The target is a HicB-like antitoxin domain-containing protein: MKNKEFYVVIERDEDGIYIGEVPQLKACYSQGETIDELMQNIREVIEMCLEELQEDSTTEFIGVHKMVI

The starting binder is an antibody Fv: VH: QVQLQQSGDDLVKPGASVKLSCKASGYNFRKYWLDWIKQRPGQGLEWIGRIKVSKEKPYYNEIFKGKATLTVDISSSTAYIQLSSLSSEDSAVYFCARGFPPGIPNGYWGQGTSVTVSS VL: DIQMTQSPASLSASVGETVTITCRTSGDVRFFLAWYQQKQGKSPQLLVYNVEFLLDGVPSRFSGSGSVTQYTLKISSLQPEDFGNYYCQHHYYRSATFGGGTKVEIK

Predicted structure:
């Protein structure tokens, strides 16, 4: 069963489009006009990445930390 | 296995409308998007638009708004493009291609449908 | 409205040569850039997605690279089956624009 957790790093561009990246997976990007649409799209891309582009990796993803400069 | 079978070529008169079809098989049609691309003789590829199948929501290249209308029939796994007010500029091969959520390009294409607008 | 300028429009090369095709964009398309091959009378075929990733079954002599506004498709050691037309495409959300194409001919 697929109870893995994935992080979606989200940014908003100058045109107001939300862009998502899943740093845990190669080539896992999507976009949407709203965060809800992005999350729907990125879910589908994650599923495809797990089925078609998955490779064995020795690298473990630990998380994302915010840093203020 | 993934196949996109497009409707047969058409010869149409100026000012008429035409509706082209693209029947998908070998995958879950509802879970994907469907794009349409135009190619005039001897010219490059021109993106017309795409439709999010599950929501029946089209997105158009601005220059094709008012010219093209994208629809789907989910029960028959078929996408449609209707071209209105045909002129010689509309004579082209029209491709359908399986789309993904935005950010993934088109890996599977139909064979193309040639539309000829005669005078 | 991101414009795509593909160069060269055509090139001639011998089997075994290495060629490079360039696509310039008027704005940052991030990683939403793909390359297609089209043989005469055929549908386009995806070669490269997300700038640098080859579709399964595409020979490793093809490679994509680039960032921001300049992207490159390199074909190392050209084979007879590589002659044809090549197109770049961005598919940034509100539009999906193709480059003008590059015809690769045998010298």
């Amino acid at each position: 069963m697929k109870n893995k957790e994935f992080y979606v790093v989200i940014e908003r561009d100058e045109d107001g489009i939300y862009i998502g990246e899943v740093p845990q997976l190669k080539a896992c990007y999507s976009q949407g006009e709203t965060i809800d649409e992005l999350m729907q799209n990125i879910r589908e891309v994650i599923e495809m990445c797990l089925e078609e582009l998955q490779e064995d990796s020795t690298t473990e993803f630990i998380g994302v930390h915010k840093m203020v400069i | 296995q993934v196949q996109l079978q497009q409707s047969g070529d058409d010869l149409v008169k100026p000012g008429a409308s035409v509706k082209l079809s693209c029947k998908a098989s070998g995958y879950n049609f509802r879970k994907y998007w469907l794009d349409w691309i135009k190619q005039r003789p001897g010219q490059g590829l021109e993106w017309i638009g795409r439709i999010k199948v599950s929501k029946e929501k089209p997105y158009y290249n601005e220059i094709f708004k008012g010219k093209a209308t994208l629809t789907v029939d989910i029960s028959s796994s078929t996408a449609y493009i209707q071209l209105s007010s045909l002129s010689s500029e509309d004579s082209a091969v029209y491709f359908c291609a399986r789309g993904f959520p935005p950010g993934i390009p088109n890996g599977y294409w139909g064979q193309g449908t040639s539309v000829t607008v005669s005078s | 409205d991101i414009q795509m300028t593909q160069s060269p429009a055509s090139l001639s090369a011998s089997v075994g040569e290495t060629v490079t095709i360039t696509c310039r964009t008027s704005g940052d398309v991030r990683f939403f850039l793909a390359w297609y091959q089209q043989k005469q009378g055929k549908s386009p075929q995806l070669l490269v997605y997300n700038v640098e990733f080859l579709l399964d079954g595409v020979p490793s002599r093809f490679s994509g690279s680039g960032s921001v506004t300049q992207y490159t498709l390199k074909i190392s050691s050209l084979q007879p089956e590589d002659f044809g037309n090549y197109y770049c495409q961005h598919h940034y959300y509100r539009s999906a624009t193709f480059g003008g194409g590059t015809k690769v001919e045998i010298k």

The site is rich in acidic residues. Its strands present Ile19, Tyr29 and Gln31, with Asp13 and Glu33 at the edges, while a helix offers Glu44, Val45 and Met48. At the start, VL mostly covers the strands and VH meets the helix. Residues marked VH or VL are the antibody's, numbered sequentially along each chain; all others are the target's.

Every structure and binding change here is a computational prediction, not an observation. Each round mutates the parent, the best design so far, and its mutations carry forward only if it beats that parent.

Q: What happens with leucine in place of VH Phe100, which rests on Met48, and proline in place of VL Phe31, which rests on Ile19 and Tyr29?

A: Predicted binding holds steady. Leucine still reaches Met48, while proline keeps only Tyr29, and VL Arg30 loses its salt bridge to Glu11. Neither aromatic ring seems essential.

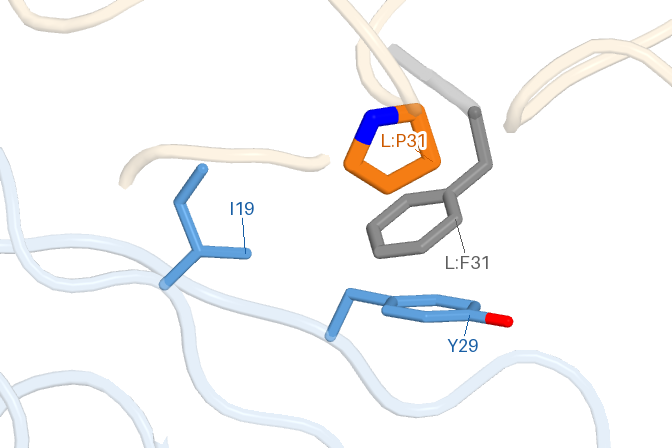
Proline in place of VL Phe31 beside Ile19 and Tyr29, with the old side chain gray, the new one orange and target residues blue. In every panel, a dashed line is a polar contact in that particular model; the text goes by what most predictions agree on, which may be fewer bonds.

Q: How about histidine in place of VH Tyr59 and asparagine in place of VH Pro102? The tyrosine has no steady contact; the proline touches Gln31 and hydrogen-bonds to Ser30 through its backbone.

A: The pair is predicted to leave binding about the same. The pose shifts, asparagine meets Val45, and new salt bridges from VH lysines may offset contacts lost elsewhere.

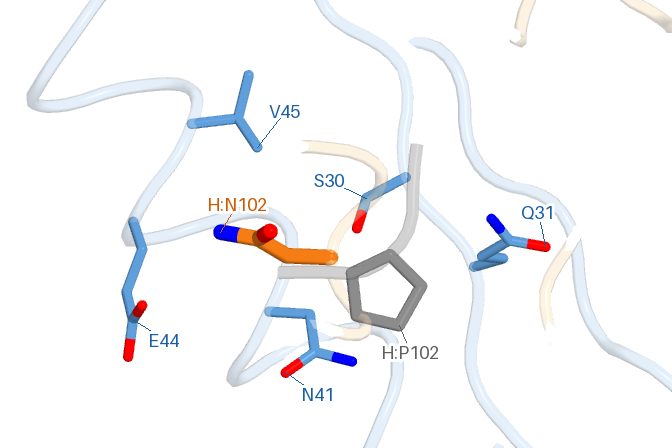
Asparagine in place of VH Pro102, with Ser30, Gln31 and Val45.

Q: What about leucine in place of VH Lys52, tryptophan in place of VH Pro101, and proline in place of VL Phe31? The lysine has no steady partner, while VH Pro101 lies against Asn41, Glu44 and Val45.

A: No real change is predicted. Leucine makes no lasting contact and tryptophan only grazes the target, so its bulk apparently adds little.

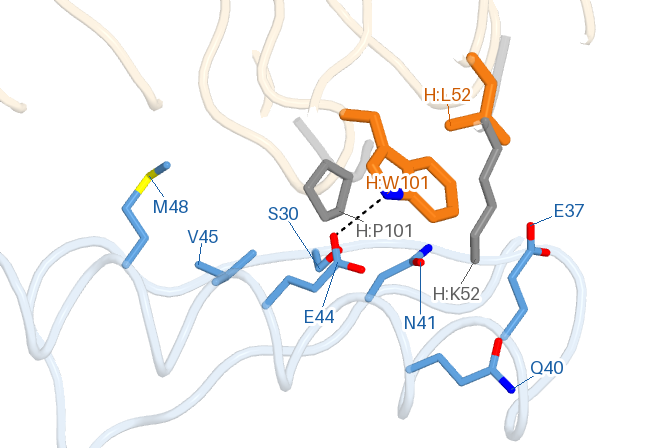
Tryptophan in place of VH Pro101 and leucine in place of VH Lys52, with Glu37, Asn41 and Glu44.

Q: Suppose proline in place of VL Phe31 comes with glutamate in place of VL Tyr93, which spans Ile17 and Gln31 through Glu33 and hydrogen-bonds to Glu37?

A: Modelled binding stays level. Glutamate keeps the Ile17 contact and a backbone bond to Gln31, but sits near the like charge of Asp15. The contacts don't explain why this is tolerated.

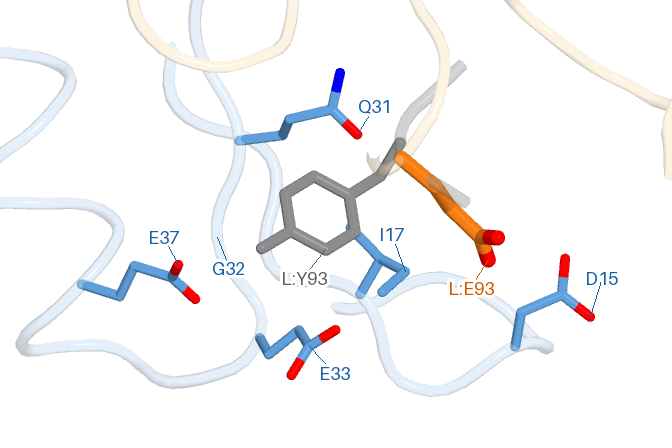
Glutamate in place of VL Tyr93, with Asp15, Ile17, Gln31 and Glu37.

Q: What comes of asparagine in place of VH Tyr59, which has no steady contact, and tyrosine in place of VL Phe31, on Ile19 and Tyr29?

A: Predicted binding hardly moves. Asparagine finds no partner, and tyrosine reproduces phenylalanine's packing.

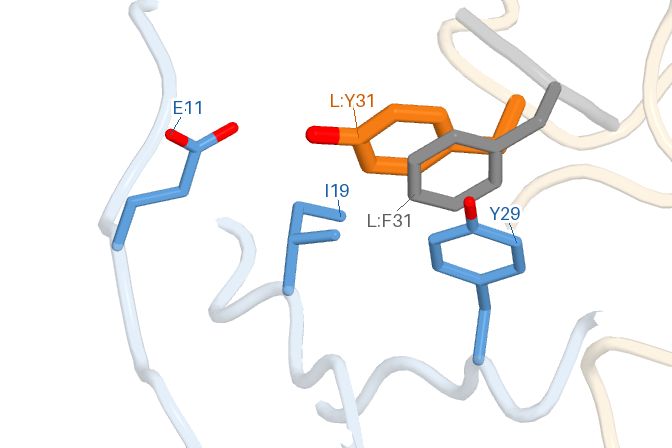
Tyrosine in place of VL Phe31, with Glu11, Ile19 and Tyr29.

Q: What about arginine in place of VH Pro101, proline in place of VL Phe31, and arginine in place of VL Tyr92? The first sits on the helix, the second on Ile19 and Tyr29, and the third hydrogen-bonds to Asp13.

A: This is predicted to strengthen binding greatly and becomes the parent. In a shifted pose, VH Arg101 lies along Met48 and forms salt bridges with Glu44 and Glu51, while VL Arg92 pairs with Asp13 and Glu14. VL Pro31 brought no gain in earlier combinations, so the arginines' match to the acidic surface is the likely cause, though neither is tested alone.

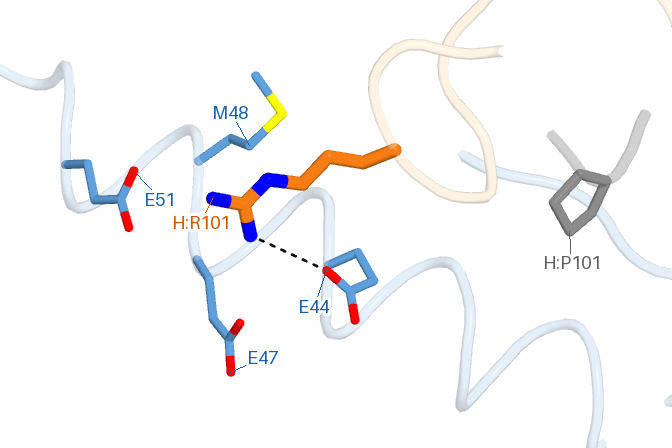
Arginine in place of VH Pro101, with Glu44, Met48 and Glu51, the old binder laid onto the new pose.

Q: What follows from isoleucine in place of VH Leu34, which has no steady contact, and tyrosine in place of VL His91, whose backbone bonds to Gln31?

A: The model predicts much weaker binding and cannot place the antibody reliably. Either mutation might disturb the packing that supports the loops, but there are no dependable contacts to judge by.

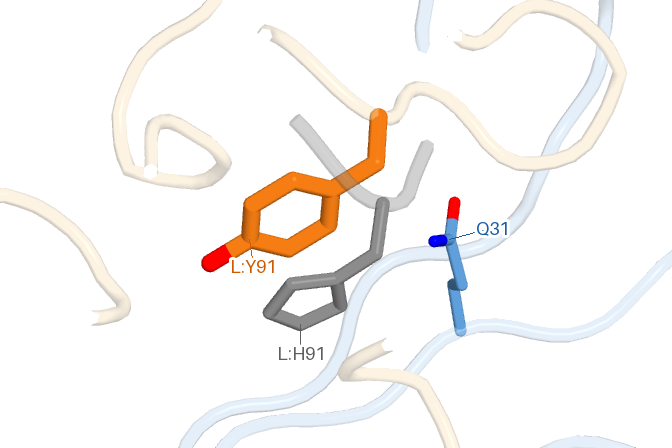
Tyrosine in place of VL His91, with Gln31.

Q: How about threonine in place of VH Asn28, which has no steady partner, and isoleucine in place of VH Lys52, now salt-bridged to Glu33 and Glu37?

A: The pair is predicted to strengthen binding, giving a new parent. Threonine makes no steady contact and isoleucine only brushes Glu37. The pose shifts, however: VH Lys55 takes over both glutamates and VH Trp33 meets Gln31. The benefit may come from this rearrangement.

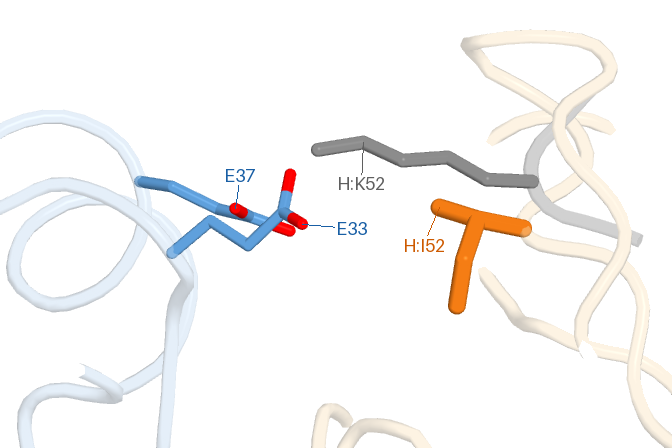
Isoleucine in place of VH Lys52, with Glu33 and Glu37.

Q: What of arginine in place of VH Tyr32, glutamate in place of VL Phe53, and phenylalanine in place of VL Arg92? The old residues touch Met48, touch Ala27 and pair with Glu14, respectively.

A: Together they are predicted to weaken binding sharply, and no trustworthy pose emerges. Trading two packing rings for charges while removing a salt bridge offers several possible causes.

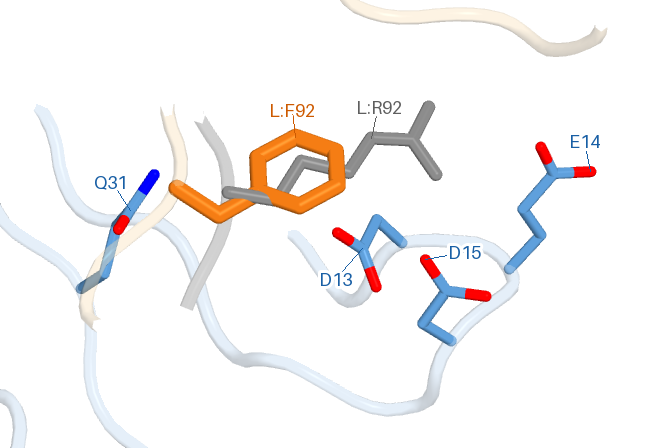
Phenylalanine in place of VL Arg92, with Asp13, Glu14 and Asp15.

Q: What happens with arginine in place of VH Ile104, which grazes Tyr29, and alanine in place of VL Asn50, which rests against it?

A: This is predicted to weaken binding. Alanine still touches Tyr29, and the new arginine bonds to the backbone of Ala27 and Tyr29. But VH Arg101, which in the parent reaches Ala27, Val45 and Glu52, loses all three. The two arginines may compete for one spot.

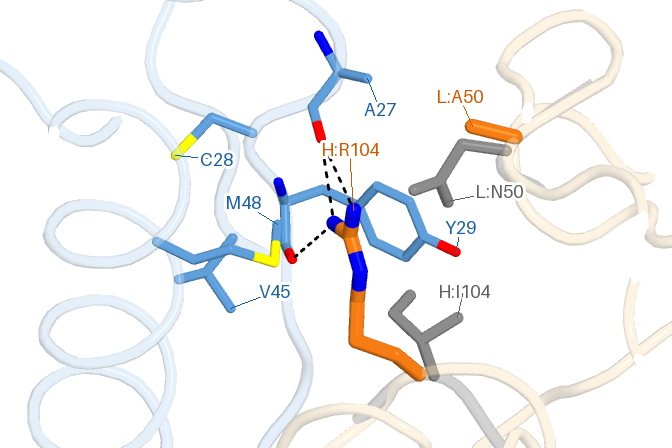
Arginine in place of VH Ile104 and alanine in place of VL Asn50, with Ala27, Tyr29 and Val45.

Q: And valine in place of VL Pro31 with leucine in place of VL Asn50, both neighbours of Tyr29?

A: Binding is predicted to stay much as it is. Both keep Tyr29 and leucine adds Ala27, suggesting that this patch accepts varied uncharged side chains.

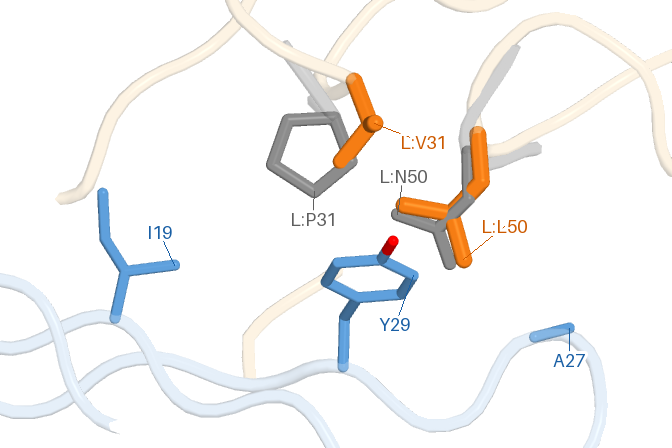
Leucine in place of VL Asn50 and valine in place of VL Pro31, with Ile19, Ala27 and Tyr29.

Q: What about glutamate in place of VH Tyr32, serine in place of VH Gly103, and aspartate in place of VL Arg94? The tyrosine touches Met48, the glycine's backbone bonds to Gln31, and the arginine holds Glu33 and the Asp15 backbone.

A: The trio is predicted to weaken binding substantially. Glutamate has no steady contact, serine bonds to the Tyr29 backbone instead, and aspartate faces Asp15. Charge repulsion plausibly contributes.

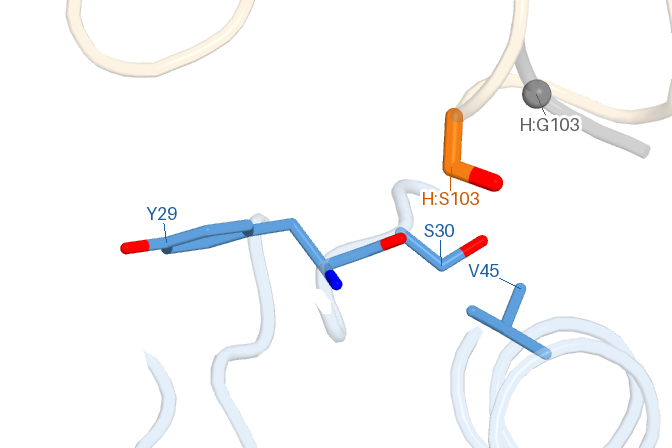
Serine in place of VH Gly103, with Tyr29 and Ser30, the old binder laid onto the new pose.

Q: What comes of glutamine in place of VL Phe53, on Ala27, and glycine in place of VL Tyr93, which stretches from Ile17 to Glu37?

A: Predicted binding falls steeply. Glutamine still touches Ala27, but glycine retains only the backbone bond to Gln31. Glutamate was tolerated at VL 93 earlier, so the trouble may be having no side chain there, or losing the ring at VL 53.

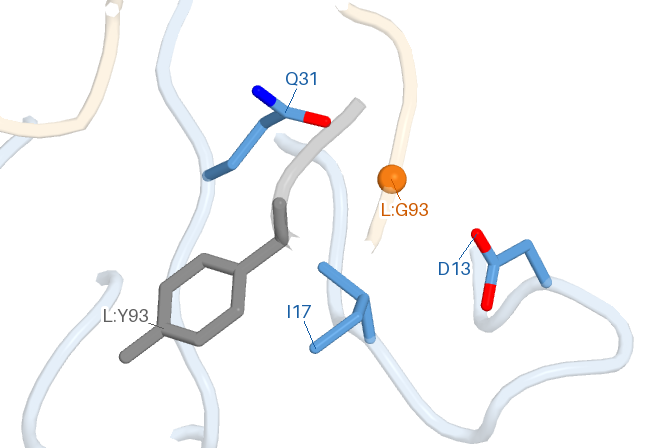
Glycine in place of VL Tyr93, with Ile17 and Gln31, the old binder laid onto the new pose.

Q: How about arginine in place of VH Lys55, the partner of Glu33 and Glu37, and methionine in place of VH Ile104, which grazes Tyr29?

A: These are predicted to weaken binding markedly. Arginine keeps both salt bridges, and methionine skims Ala27 and Tyr29. VH Arg101 again loses Ala27 and Val45, hinting that longer side chains at VH 104 crowd it.

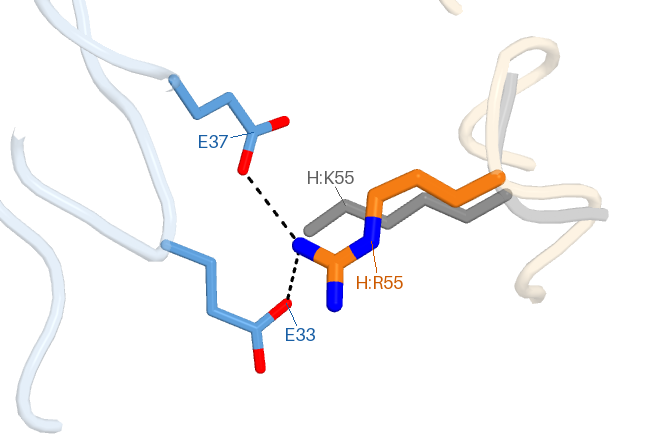
Arginine in place of VH Lys55, with Glu33 and Glu37.

Q: What of lysine in place of VH Pro102 and leucine in place of VL Phe32? The proline bonds to Ser30 and touches Asn41, Glu44 and Met48; the phenylalanine covers Ile19, Ser30 and Gln31.

A: Much weaker binding is predicted. Lysine gains a salt bridge to Glu44, but both positions lose Ser30. The added charge apparently cannot repay a poorer fit against the strand.

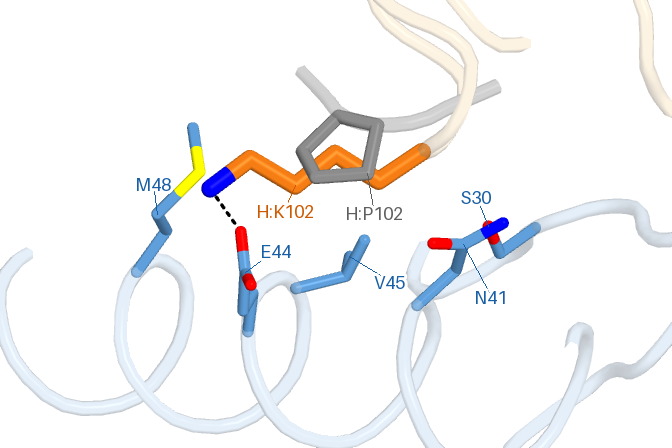
Lysine in place of VH Pro102, with Ser30, Asn41, Glu44 and Met48.

Q: What happens with arginine in place of VH Ser54, glycine in place of VH Glu56, and alanine in place of VH Pro105, none of which has a steady contact?

A: The set is predicted to strengthen binding and becomes the parent. Of the new residues only arginine touches the target, brushing Gln40. Elsewhere, VH Lys57 pairs with Glu33, VH Ile104 settles on Tyr29, and VL His91 bonds to Gln31. A more positive CDR-H2 may suit the acidic surface, though the three effects cannot be separated.

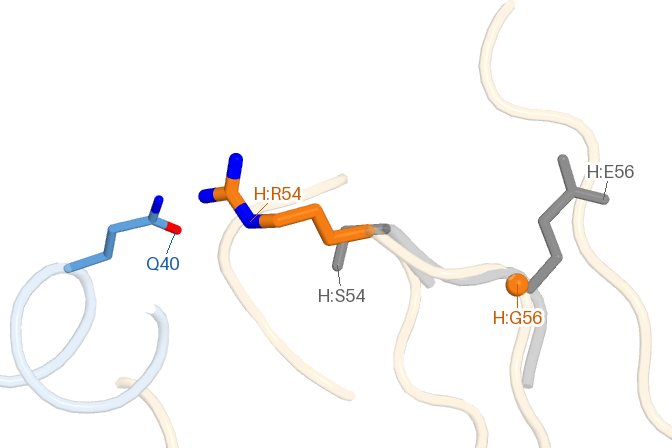
Arginine in place of VH Ser54 and glycine in place of VH Glu56, with Gln40.

Q: What about leucine in place of VH Phe100, now without a steady contact, and aspartate in place of VL Arg92, now paired with Asp13?

A: This is predicted to weaken binding greatly. Leucine skims Met48, while aspartate gives up the salt bridge and sits near Asp15. The same leucine was tolerated in round one, on a different parent, so the charge reversal is the likelier cause.

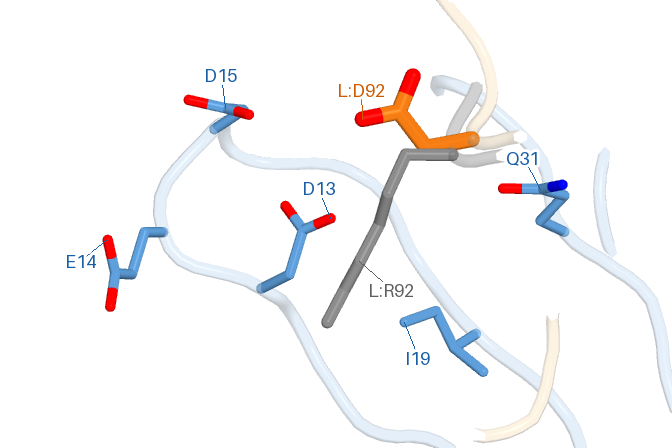
Aspartate in place of VL Arg92, with Asp13, Glu14 and Asp15.

Q: What follows from leucine in place of VH Ile52, glutamate in place of VL Pro31, and glycine in place of VL Phe53? The old residues graze Glu37, touch Tyr29, and cover Lys26 and Ala27, respectively.

A: The combination is predicted to weaken binding. Leucine brushes Glu33, glutamate keeps Tyr29, and glycine hardly reaches Ala27. Lost packing may contribute, along with broken salt bridges from VH Lys55 to Glu37 and VL Arg94 to Glu33.

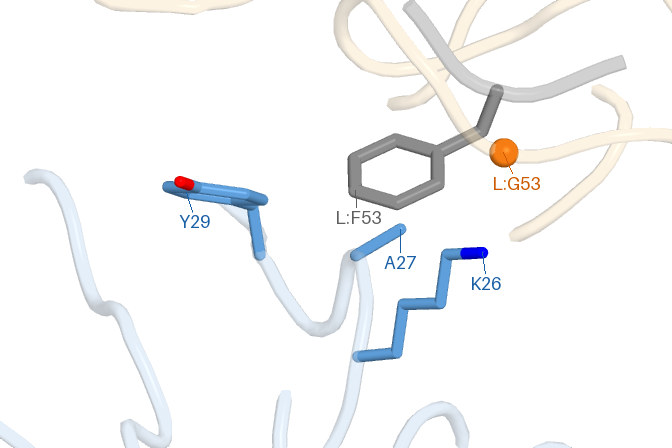
Glycine in place of VL Phe53, with Lys26, Ala27 and Tyr29.

The best design overall comes from round sixteen and includes the mutations of rounds six and eight. It has a confidently modelled interface and is predicted to bind far more strongly than the start.

Its sequence is: VH: QVQLQQSGDDLVKPGASVKLSCKASGYTFRKYWLDWIKQRPGQGLEWIGRIIVRKGKPYYNEIFKGKATLTVDISSSTAYIQLSSLSSEDSAVYFCARGFRPGIANGYWGQGTSVTVSS VL: DIQMTQSPASLSASVGETVTITCRTSGDVRPFLAWYQQKQGKSPQLLVYNVEFLLDGVPSRFSGSGSVTQYTLKISSLQPEDFGNYYCQHHRYRSATFGGGTKVEIK

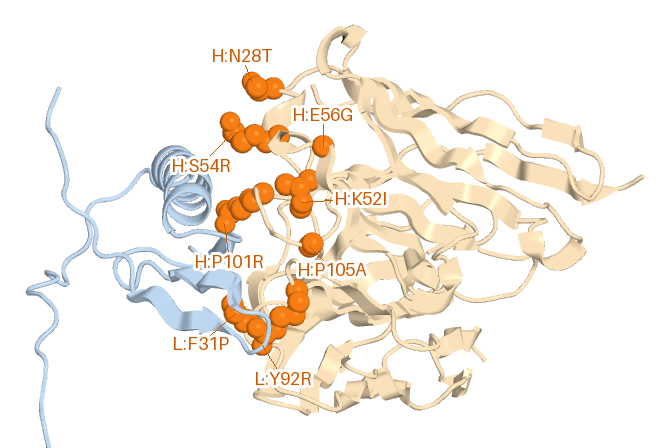
The whole final complex, with the target pale blue, the binder pale orange and side chains that differ from the start as orange spheres.

The predictions favor positive charges placed around a closely fitted centre. VH Arg101 lies across Val45 and Met48 to reach Glu52, VL Arg92 meets Asp13, and VH Lys31 meets Glu44. VH Lys55, VH Lys57 and VL Arg94 converge on Glu33, with VH Lys55 also holding Glu37.

In the centre, they favor keeping VH Pro102, VH Gly103 and VL His91, whose backbones bond to Ser30 and Gln31, and isoleucine at VH 104 against Tyr29. Aromatic rings fit at VL 32 over Ile19, VL 53 over Lys26 and Ala27, and VL 93 between Ile17 and Glu37. VL 31 and VL 50 tolerate several uncharged side chains.

Since mutations always came in groups, the cautions are inferences. The predictions argue against acidic residues at VL 92 and VL 94, longer side chains at VH 104, charges in place of VH Tyr32, and trimming the packing rings to glycine. Even on this acidic target, an extra positive charge appears to help only when it leaves the central fit intact.